The DUF1064 domain-containing protein poses a mixed chemical problem: a binder must cover aromatic side chains spread over strands and loops while accommodating the charges and polar backbone groups beside them. The starting design is a two-helix minibinder of 65 residues.

Target: MNKLESEYAQRLEALKACGEIIWWSFESVKLRLADNTFYTPDFFVQRVDGSFEVHETKGFMRDDANVKLKVANEFFPWTFYLVRKEVGGFGWDIRKIGNKDF

Starting design: MSPEEREFIEAINAAAELLMRLLEEAGLDDPEAVREAKREWRRRFQEIAEWALREGRELLRRRRQ

Modelled complex:
């Protein structure tokens, strides 16, 4: 777990402590996108309403990483978020990956 | 990791692979077959989500005591 991921995990622990999420896990879910092609999300999260989310932290976004995230978002029913540190602050910029028909 | 958490994670991974198999069997070039496969899978996955929600709420209740 790198520094960015560790900092975000601290936020997830705070959300769990305040009752917004039930559970989270780091790099525990492996999504097959095609034969011999896999995507392992940074964080798999369950909210208190029972729904699941993927939170993917990015300090610097490469094109190939973006492709896997978009493909996973098309195939799987969970909400996918791209998470970056907010510029000039201590907050987080959390963006939902596009709309999908699921 | 607890045995319960490990079992839950394994169930999630199995459900994810099942979805991909159903999509491949439906034919990725057949939009209606894909939609039907997703509806069927969603019903099955909801049972896993409901189980996990019950276990998680029980855990949260214990931590607040």
């Amino acid at each position: 777990m790198n520094k960015l991921e560790s900092e975000y995990a601290q936020r997830l622990e705070a959300l769990k402590a305040c009752g917004e999420i039930i559970w989270w896990s780091f790099e525990s879910v492996k999504l097959r996108l095609a034969d011999n092609t896999f995507y392992t999300p940074d964080f798999f999260v369950q909210r208190v309403d029972g729904s699941f989310e993927v939170h993917e932290t990015k300090g610097f976004m490469r094109d190939d990483a973006n492709v896997k995230l978009k493909v996973a978002n098309e195939f799987f029913p969970w909400t996918f978020y791209l998470v970056r540190k907010e510029v000039g602050g201590f907050g987080w910029d959390i963006r939902k990956i596009g709309n999908k028909d699921f | 990791m607890s045995p319960e958490e490990r079992e839950f994670i394994e169930a999630i991974n199995a459900a994810a692979e099942l979805l991909m198999r159903l999509l491949e069997e439906a034919g990725l070039d057949d939009p209606e077959a894909v939609r039907e496969a997703k509806r069927e899978w969603r019903r099955r996955f909801q049972e896993i989500a409901e189980w996990a929600l019950r276990e998680g709420r029980e855990l949260l209740r214990r931590r607040r005591q």

Every structure here is computed, and the effect of each mutation is inferred from those predictions, with nothing measured. Mutations are always in the binder, and each mutant is compared with the working design, the best one so far.

## Mutant 1: positions 12, 38 and 49

Here's the takeaway for p.Ile12Phe, p.Lys38Asn and p.Ala49Ser: predicted binding deteriorates sharply. In the starting design, Ile12 sits against target Trp23, Val29 and Phe44, Lys38 against target Phe102, and Ala49 against target Phe52. A ring at 12 may crowd its neighbours, but the mutant cannot be placed reliably, so the cause stays open. The starting design remains the working design.

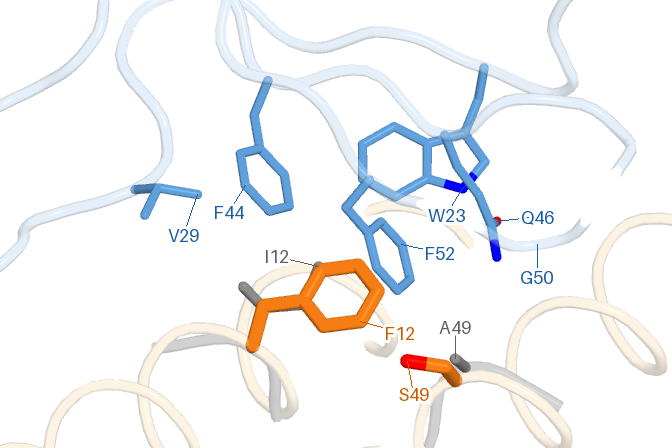
p.Ile12Phe and p.Ala49Ser near target Trp23, Val29, Phe44 and Phe52, with old side chains gray, new ones orange and target residues blue. The close-ups each come from a single predicted structure, whose polar contacts are dashed; a bond that most other predictions lack is treated as absent in the text.

## Mutant 2: positions 19 and 57

With p.Leu19Asn and p.Arg57Glu, the binder is predicted to bind less readily. Leu19, on the first helix, lies against target Phe76 and Phe102. Asparagine keeps Phe76 and hydrogen-bonds to the target's Phe75 backbone, but loses Phe102. Position 57 hardly participates, so I suspect an amide is a poor substitute for leucine among these rings.

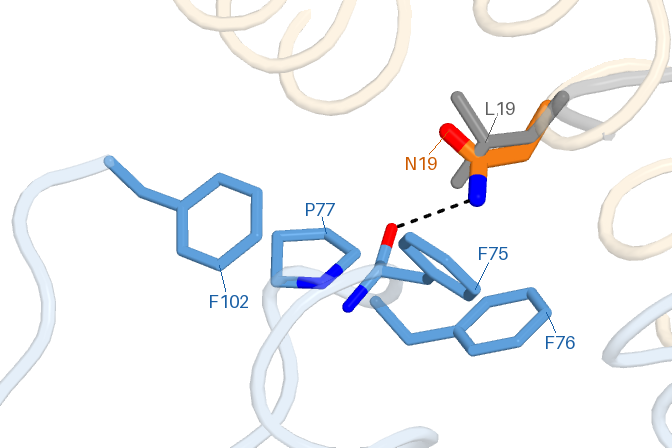
p.Leu19Asn beside target Phe75, Phe76 and Phe102.

## Mutant 3: positions 5, 19 and 49

From what the model says, p.Glu5Gln, p.Leu19Lys and p.Ala49Val likely diminish binding greatly. Glu5 ordinarily hydrogen-bonds to target Trp23. Lysine brings charge to Leu19's aromatic surroundings, and valine adds bulk where Ala49 meets target Phe52. Either could hurt, but no trustworthy pose emerges to settle it.

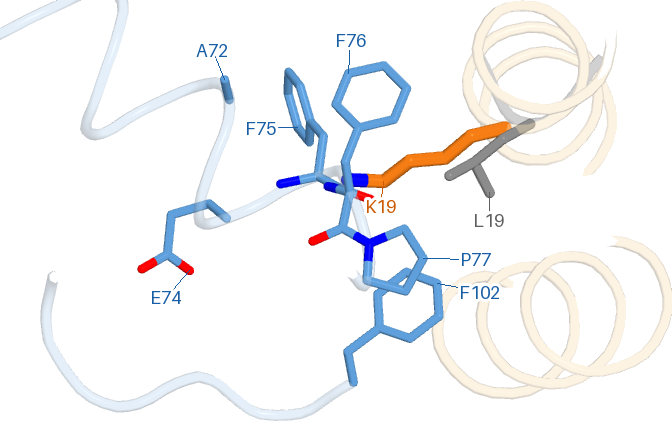
p.Leu19Lys, laid onto the earlier design's pose, near target Phe75, Phe76 and Phe102.

## Mutant 4: positions 12, 17 and 45

For p.Ile12Val, p.Glu17Phe and p.Phe45Tyr, predicted binding deteriorates. Val12 trades target Trp23 for Trp78, and Tyr45 gains a hydrogen bond to that same Trp78 while leaving target Phe52. Phe17 rests on target Arg32 but cannot form the glutamate's salt bridge, a plausible cost.

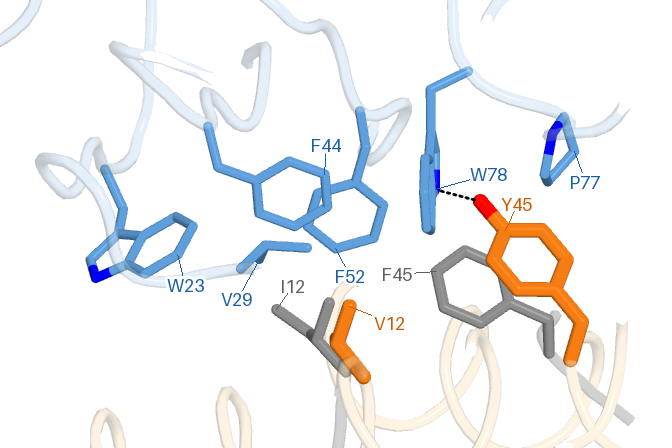
p.Ile12Val and p.Phe45Tyr among target Trp23, Val29, Phe44, Phe52 and Trp78.

## Mutant 5: positions 21, 45 and 53

Carrying p.Arg21Thr, p.Phe45Tyr and p.Leu53Ala, the binder is expected to bind more readily. Tyr45 again hydrogen-bonds to target Trp78, this time with Ile12 and Glu17 intact. Ala53 gives up leucine's packing on target Ile22, Asp49 and Gly50, while Thr21, like the arginine, only grazes target Arg32. Binder Ile12 shifts from target Trp23 to Phe52 and Trp78, and Ala16 reaches target Phe76. The helices may seat better, though no single mutation can take the credit. All three enter the working design.

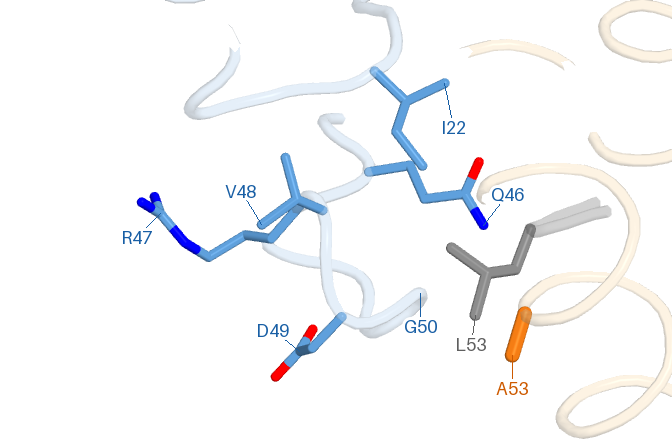
p.Leu53Ala near target Ile22, Asp49 and Gly50.

## Mutant 6: positions 24 and 63

The model suggests that p.Glu24Lys and p.Arg63Lys diminish binding. Reversing the charge at 24 exchanges a salt bridge with target Arg32 for one with target Asp35. Lys63 loses arginine's hydrogen bond to the target's Ile22 backbone yet stays near the like charge of target Lys16. The new ion pair apparently does not cover these losses.

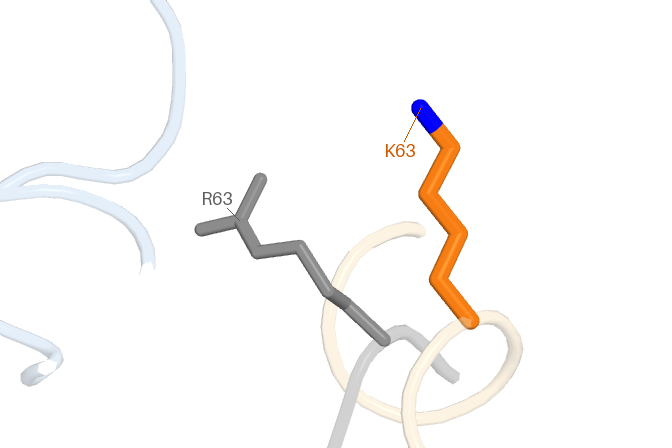
p.Arg63Lys, with the old binder laid onto the new pose and no target residue close enough to draw.

## Mutant 7: positions 20 and 45

The takeaway for p.Met20Trp and p.Tyr45Leu is a steep fall in predicted binding. Flexible Met20 spans target Arg32, Leu33, Phe75 and Phe76; the rigid indole keeps Arg32 and Leu33 and reaches Ala34, but abandons both phenylalanines. Leu45 touches target Pro77 and Trp78 without a hydrogen bond. Binder Leu19 also loses its packing and Glu24 its salt bridge, suggesting that this stretch of helix is displaced.

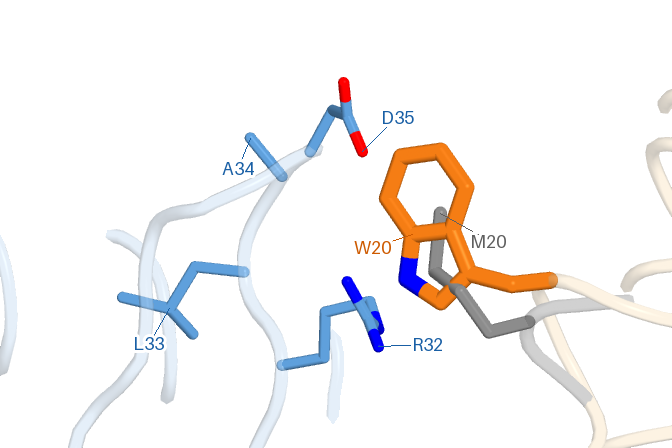
p.Met20Trp, with the old binder laid onto the new pose, beside target Arg32, Leu33, Ala34 and Asp35.

## Mutant 8: positions 1, 13 and 17

With p.Met1Leu, p.Asn13Ile and p.Glu17Asp, the binder is modelled as binding less readily. Position 1 stays peripheral, and Asp17 retains the bridge to target Arg32. Asn13, however, hydrogen-bonds to the backbone of target loop residues Ser28 and Lys30, whereas isoleucine merely leans on target Val29. Leaving that backbone without its partner is a likely penalty.

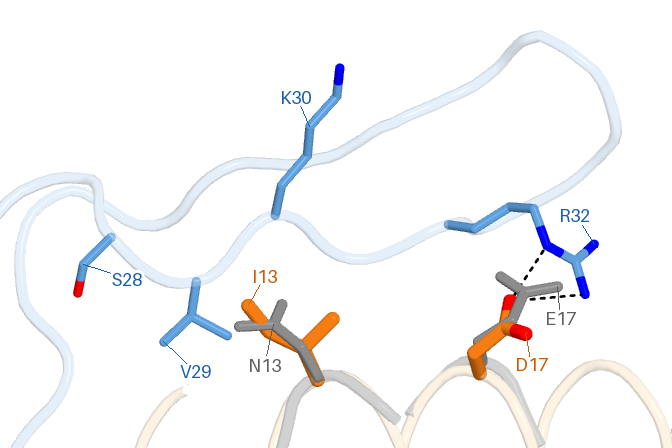
p.Asn13Ile and p.Glu17Asp beside target Ser28, Val29, Lys30 and Arg32.

## Mutant 9: positions 5, 16 and 17

By the model's account, p.Glu5His, p.Ala16Thr and p.Glu17Asp likely weaken binding severely. His5 still lies on target Trp23, and Asp17 still pairs with target Arg32. Thr16 adds target Leu31 and Trp78 to alanine's contact with Phe76, but binder Ile12, Leu19 and Met20 each lose an aromatic partner. The branched side chain may act as a wedge.

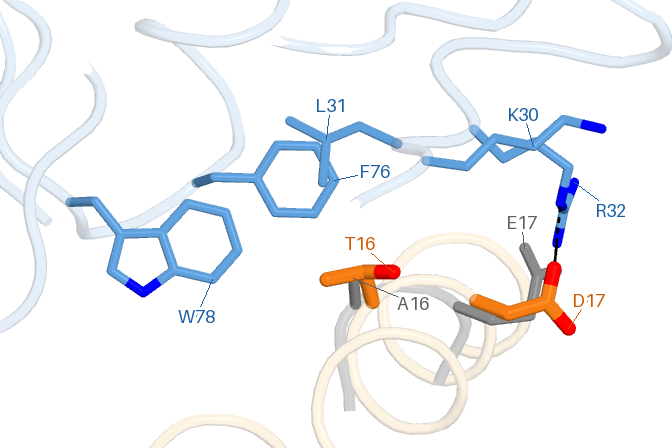
p.Ala16Thr and p.Glu17Asp near target Leu31, Arg32, Phe76 and Trp78.

## Mutant 10: positions 8, 17 and 42

Under p.Phe8Tyr, p.Glu17Asp and p.Arg42Ile, predicted binding declines. Tyr8 keeps target Trp23, adds Phe52 and hydrogen-bonds to Gln46; Asp17 and Ile42 preserve their contacts with target Arg32 and Phe102. These local changes do not explain the result. Elsewhere, binder Ile12 loses target Trp78 and Ala16 loses target Phe76, which hints at a shifted first helix.

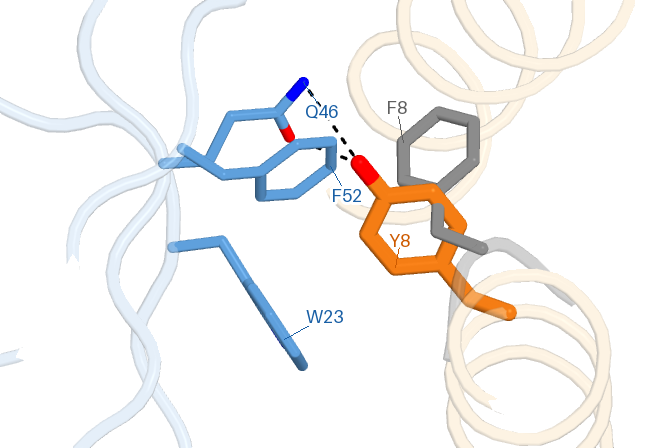
p.Phe8Tyr beside target Trp23, Gln46 and Phe52.

## Mutant 11: positions 19, 42 and 52

Given p.Leu19Tyr, p.Arg42Trp and p.Ala52Gln, the binder is predicted to bind far less readily. Tyr19 engages target Phe75 and Phe76 but drops Phe102, and Trp42 leaves target Phe102 for Pro77. Gln52 forfeits alanine's packing on target Phe52 and its backbone hydrogen bond to target Gln46. Together, the larger side chains may prevent a close approach.

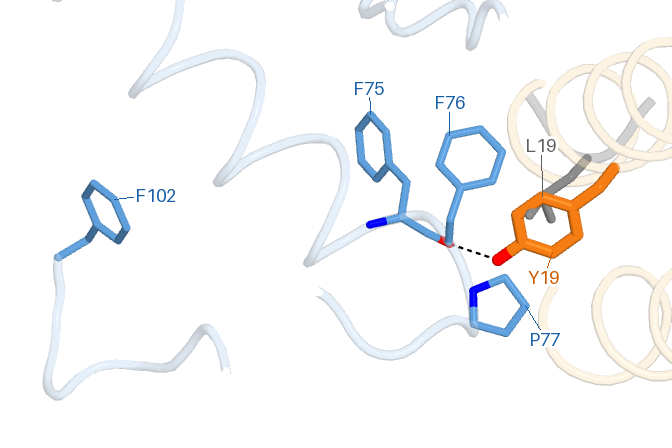
p.Leu19Tyr near target Phe75, Phe76, Pro77 and Phe102.

## Mutant 12: positions 38 and 59

From the model's output, p.Lys38Gly and p.Leu59Tyr likely diminish binding drastically. In the working design, Lys38 lies on target Phe102 and hydrogen-bonds to the target's Asp101 backbone, while Leu59 has no stable partner. Glycine removes that side chain and could loosen the second helix, but the mutant's placement is too uncertain to tell.

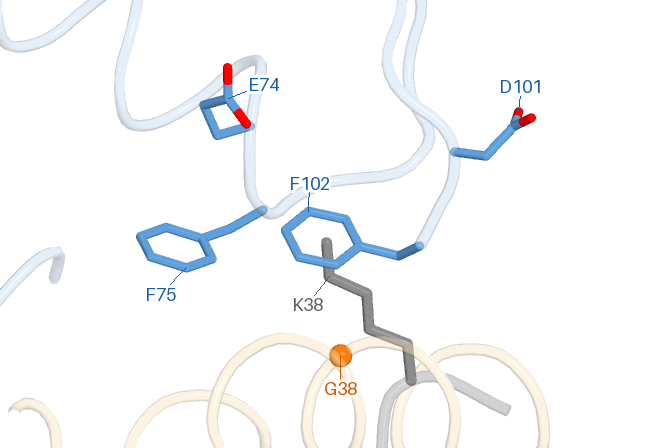
p.Lys38Gly near target Phe75, Asp101 and Phe102.

## Mutant 13: positions 17 and 45

Here's the takeaway for p.Glu17Gln and p.Tyr45Ser: computed binding deteriorates. Neutral Gln17 loses the salt bridge to target Arg32, and Ser45, despite its hydroxyl, seems too short to reach target Trp78. Neither holds a lasting contact, so charge and reach may both matter.

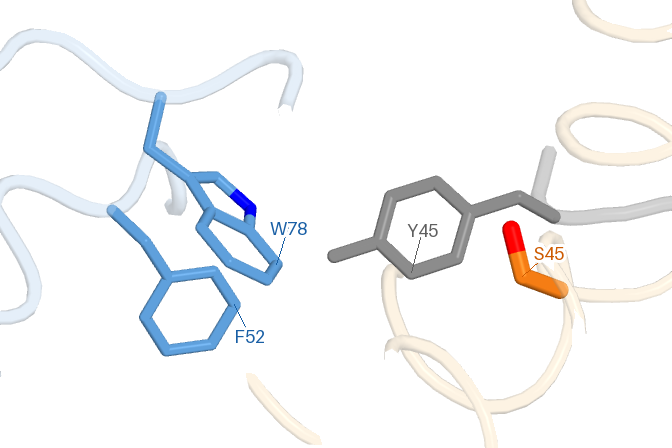
p.Tyr45Ser near target Phe52 and Trp78.

## Mutant 14: positions 20 and 35

With p.Met20Arg and p.Arg35Tyr, the binder is expected to bind less readily. Position 35 stays off the interface. Arg20 hydrogen-bonds to the target's Leu33 backbone but brings positive charge beside target Arg32. Like tryptophan, it loses target Phe75 and Phe76, which points to the value of methionine's pliable, nonpolar chain.

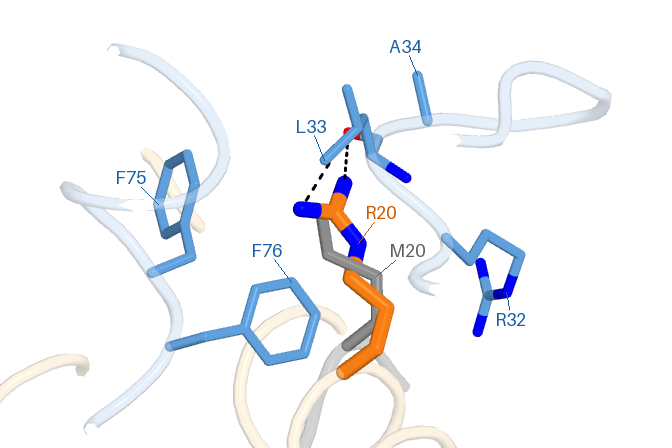
p.Met20Arg among target Arg32, Leu33, Phe75 and Phe76.

## Mutant 15: positions 8 and 9

The model indicates that p.Phe8Ile and p.Ile9Val likely enhance binding. Ile8 touches target Phe52 as well as Trp23, and Val9 keeps isoleucine's contacts with target Trp23 and Ser28. Farther along, binder Leu19 moves from target Phe102 to Phe75, and Tyr45 gains target Pro77. Smaller side chains may let the first helix settle more snugly. Both join the working design.

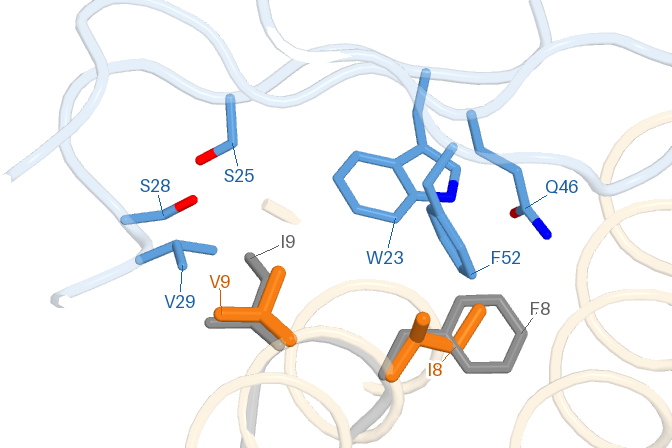
p.Phe8Ile and p.Ile9Val around target Trp23, Ser28 and Phe52.

## Mutant 16: positions 53 and 63

For p.Ala53Pro and p.Arg63Gln, predicted binding falls. Gln63 relieves the like-charge pairing with target Lys16 but, as lysine did, loses the hydrogen bond to the target's Ile22 backbone. Pro53 contacts target Gly50 and may distort the second helix, which would fit binder Tyr45 letting go of target Pro77 and Trp78.

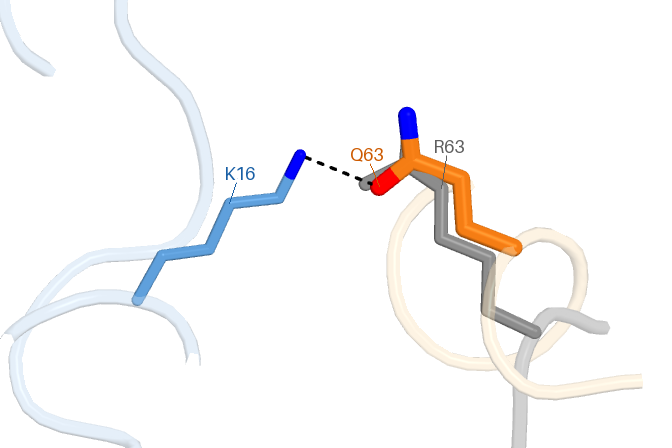
p.Arg63Gln near target Lys16, with the old binder laid onto the new pose.

## Mutant 17: positions 11 and 38

Bearing p.Ala11Lys and p.Lys38Phe, the binder is predicted to bind more readily. Lys38 has no persistent partner in the current working design, whereas Phe38 lies against target Phe75, extending the nonpolar interface. That is the likelier source of the gain, although Lys11, which stays clear of the target as alanine did, could help indirectly. Both are carried forward.

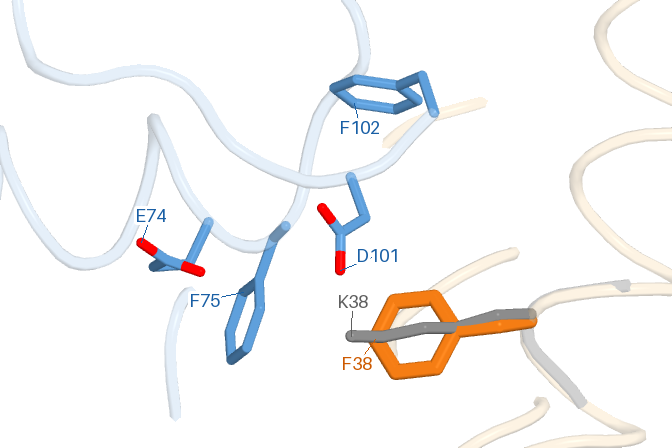
p.Lys38Phe near target Phe75, Asp101 and Phe102.

## Mutant 18: positions 12 and 53

From what the model says, p.Ile12Leu and p.Ala53Asn likely diminish binding. Leu12 keeps target Phe44, Phe52 and Trp78 but loses Val29, and Asn53 presses on target Gly50, which alanine only brushes. Isoleucine's branching may fit better, though these modest changes leave the cause unclear.

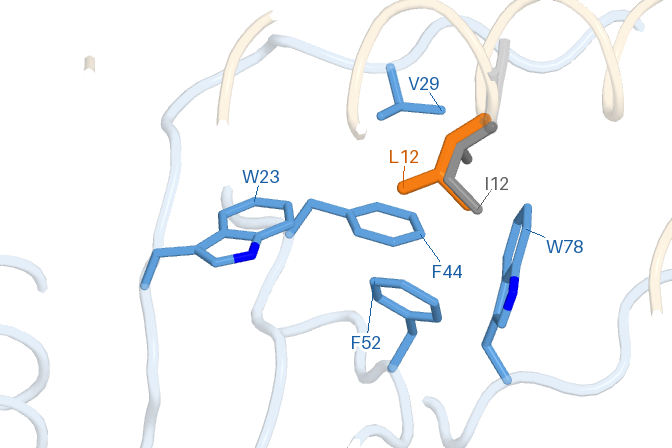
p.Ile12Leu among target Val29, Phe44, Phe52 and Trp78.

## What this target wants

The best design is mutant 17, which carries p.Phe8Ile, p.Ile9Val, p.Ala11Lys, p.Arg21Thr, p.Lys38Phe, p.Phe45Tyr and p.Leu53Ala. Its interface is confidently modelled, and its predicted binding is far better than the starting design's.

Final design: MSPEEREIVEKINAAAELLMTLLEEAGLDDPEAVREAFREWRRRYQEIAEWAAREGRELLRRRRQ

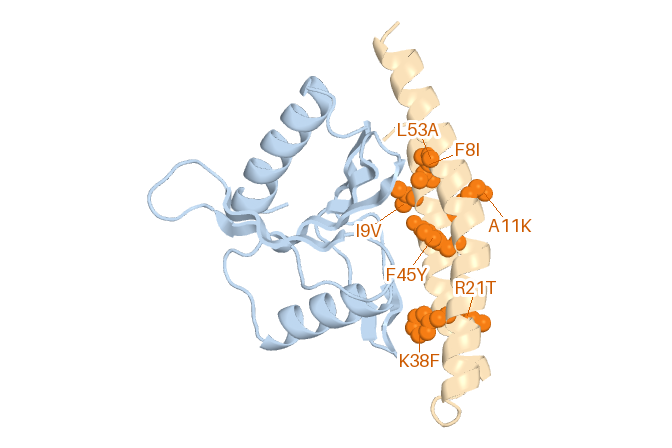
The final complex, with the target pale blue, the binder pale orange and side chains that differ from the start as orange spheres.

Because mutations always come in groups, each positional preference is an inference. On the first helix, the predictions favor compact aliphatic side chains: Ile8 and Val9 over target Trp23, and Ile12 among target Val29, Phe44, Phe52 and Trp78. They favor a small Ala16, with nonpolar Leu19 and flexible Met20 around target Phe75 and Phe76. On the second helix they favor aromatics, with Phe38 on target Phe75, Trp41 on target Phe76 and Pro77, and Tyr45 hydrogen-bonded to target Trp78, followed by small residues at 49, 52 and 53.

The favored polar anchors are Asn13 against the target's Ser28 and Lys30 backbone, Glu17 and Glu24 paired with target Arg32, and Arg63 at the target's Ile22 backbone. The predictions argue against removing those anchors, putting charge or large rings at 19 or 20, enlarging 16 or 52, and placing glycine or proline in the second helix. A new contact often fails to raise predicted binding when established ones are lost along the way.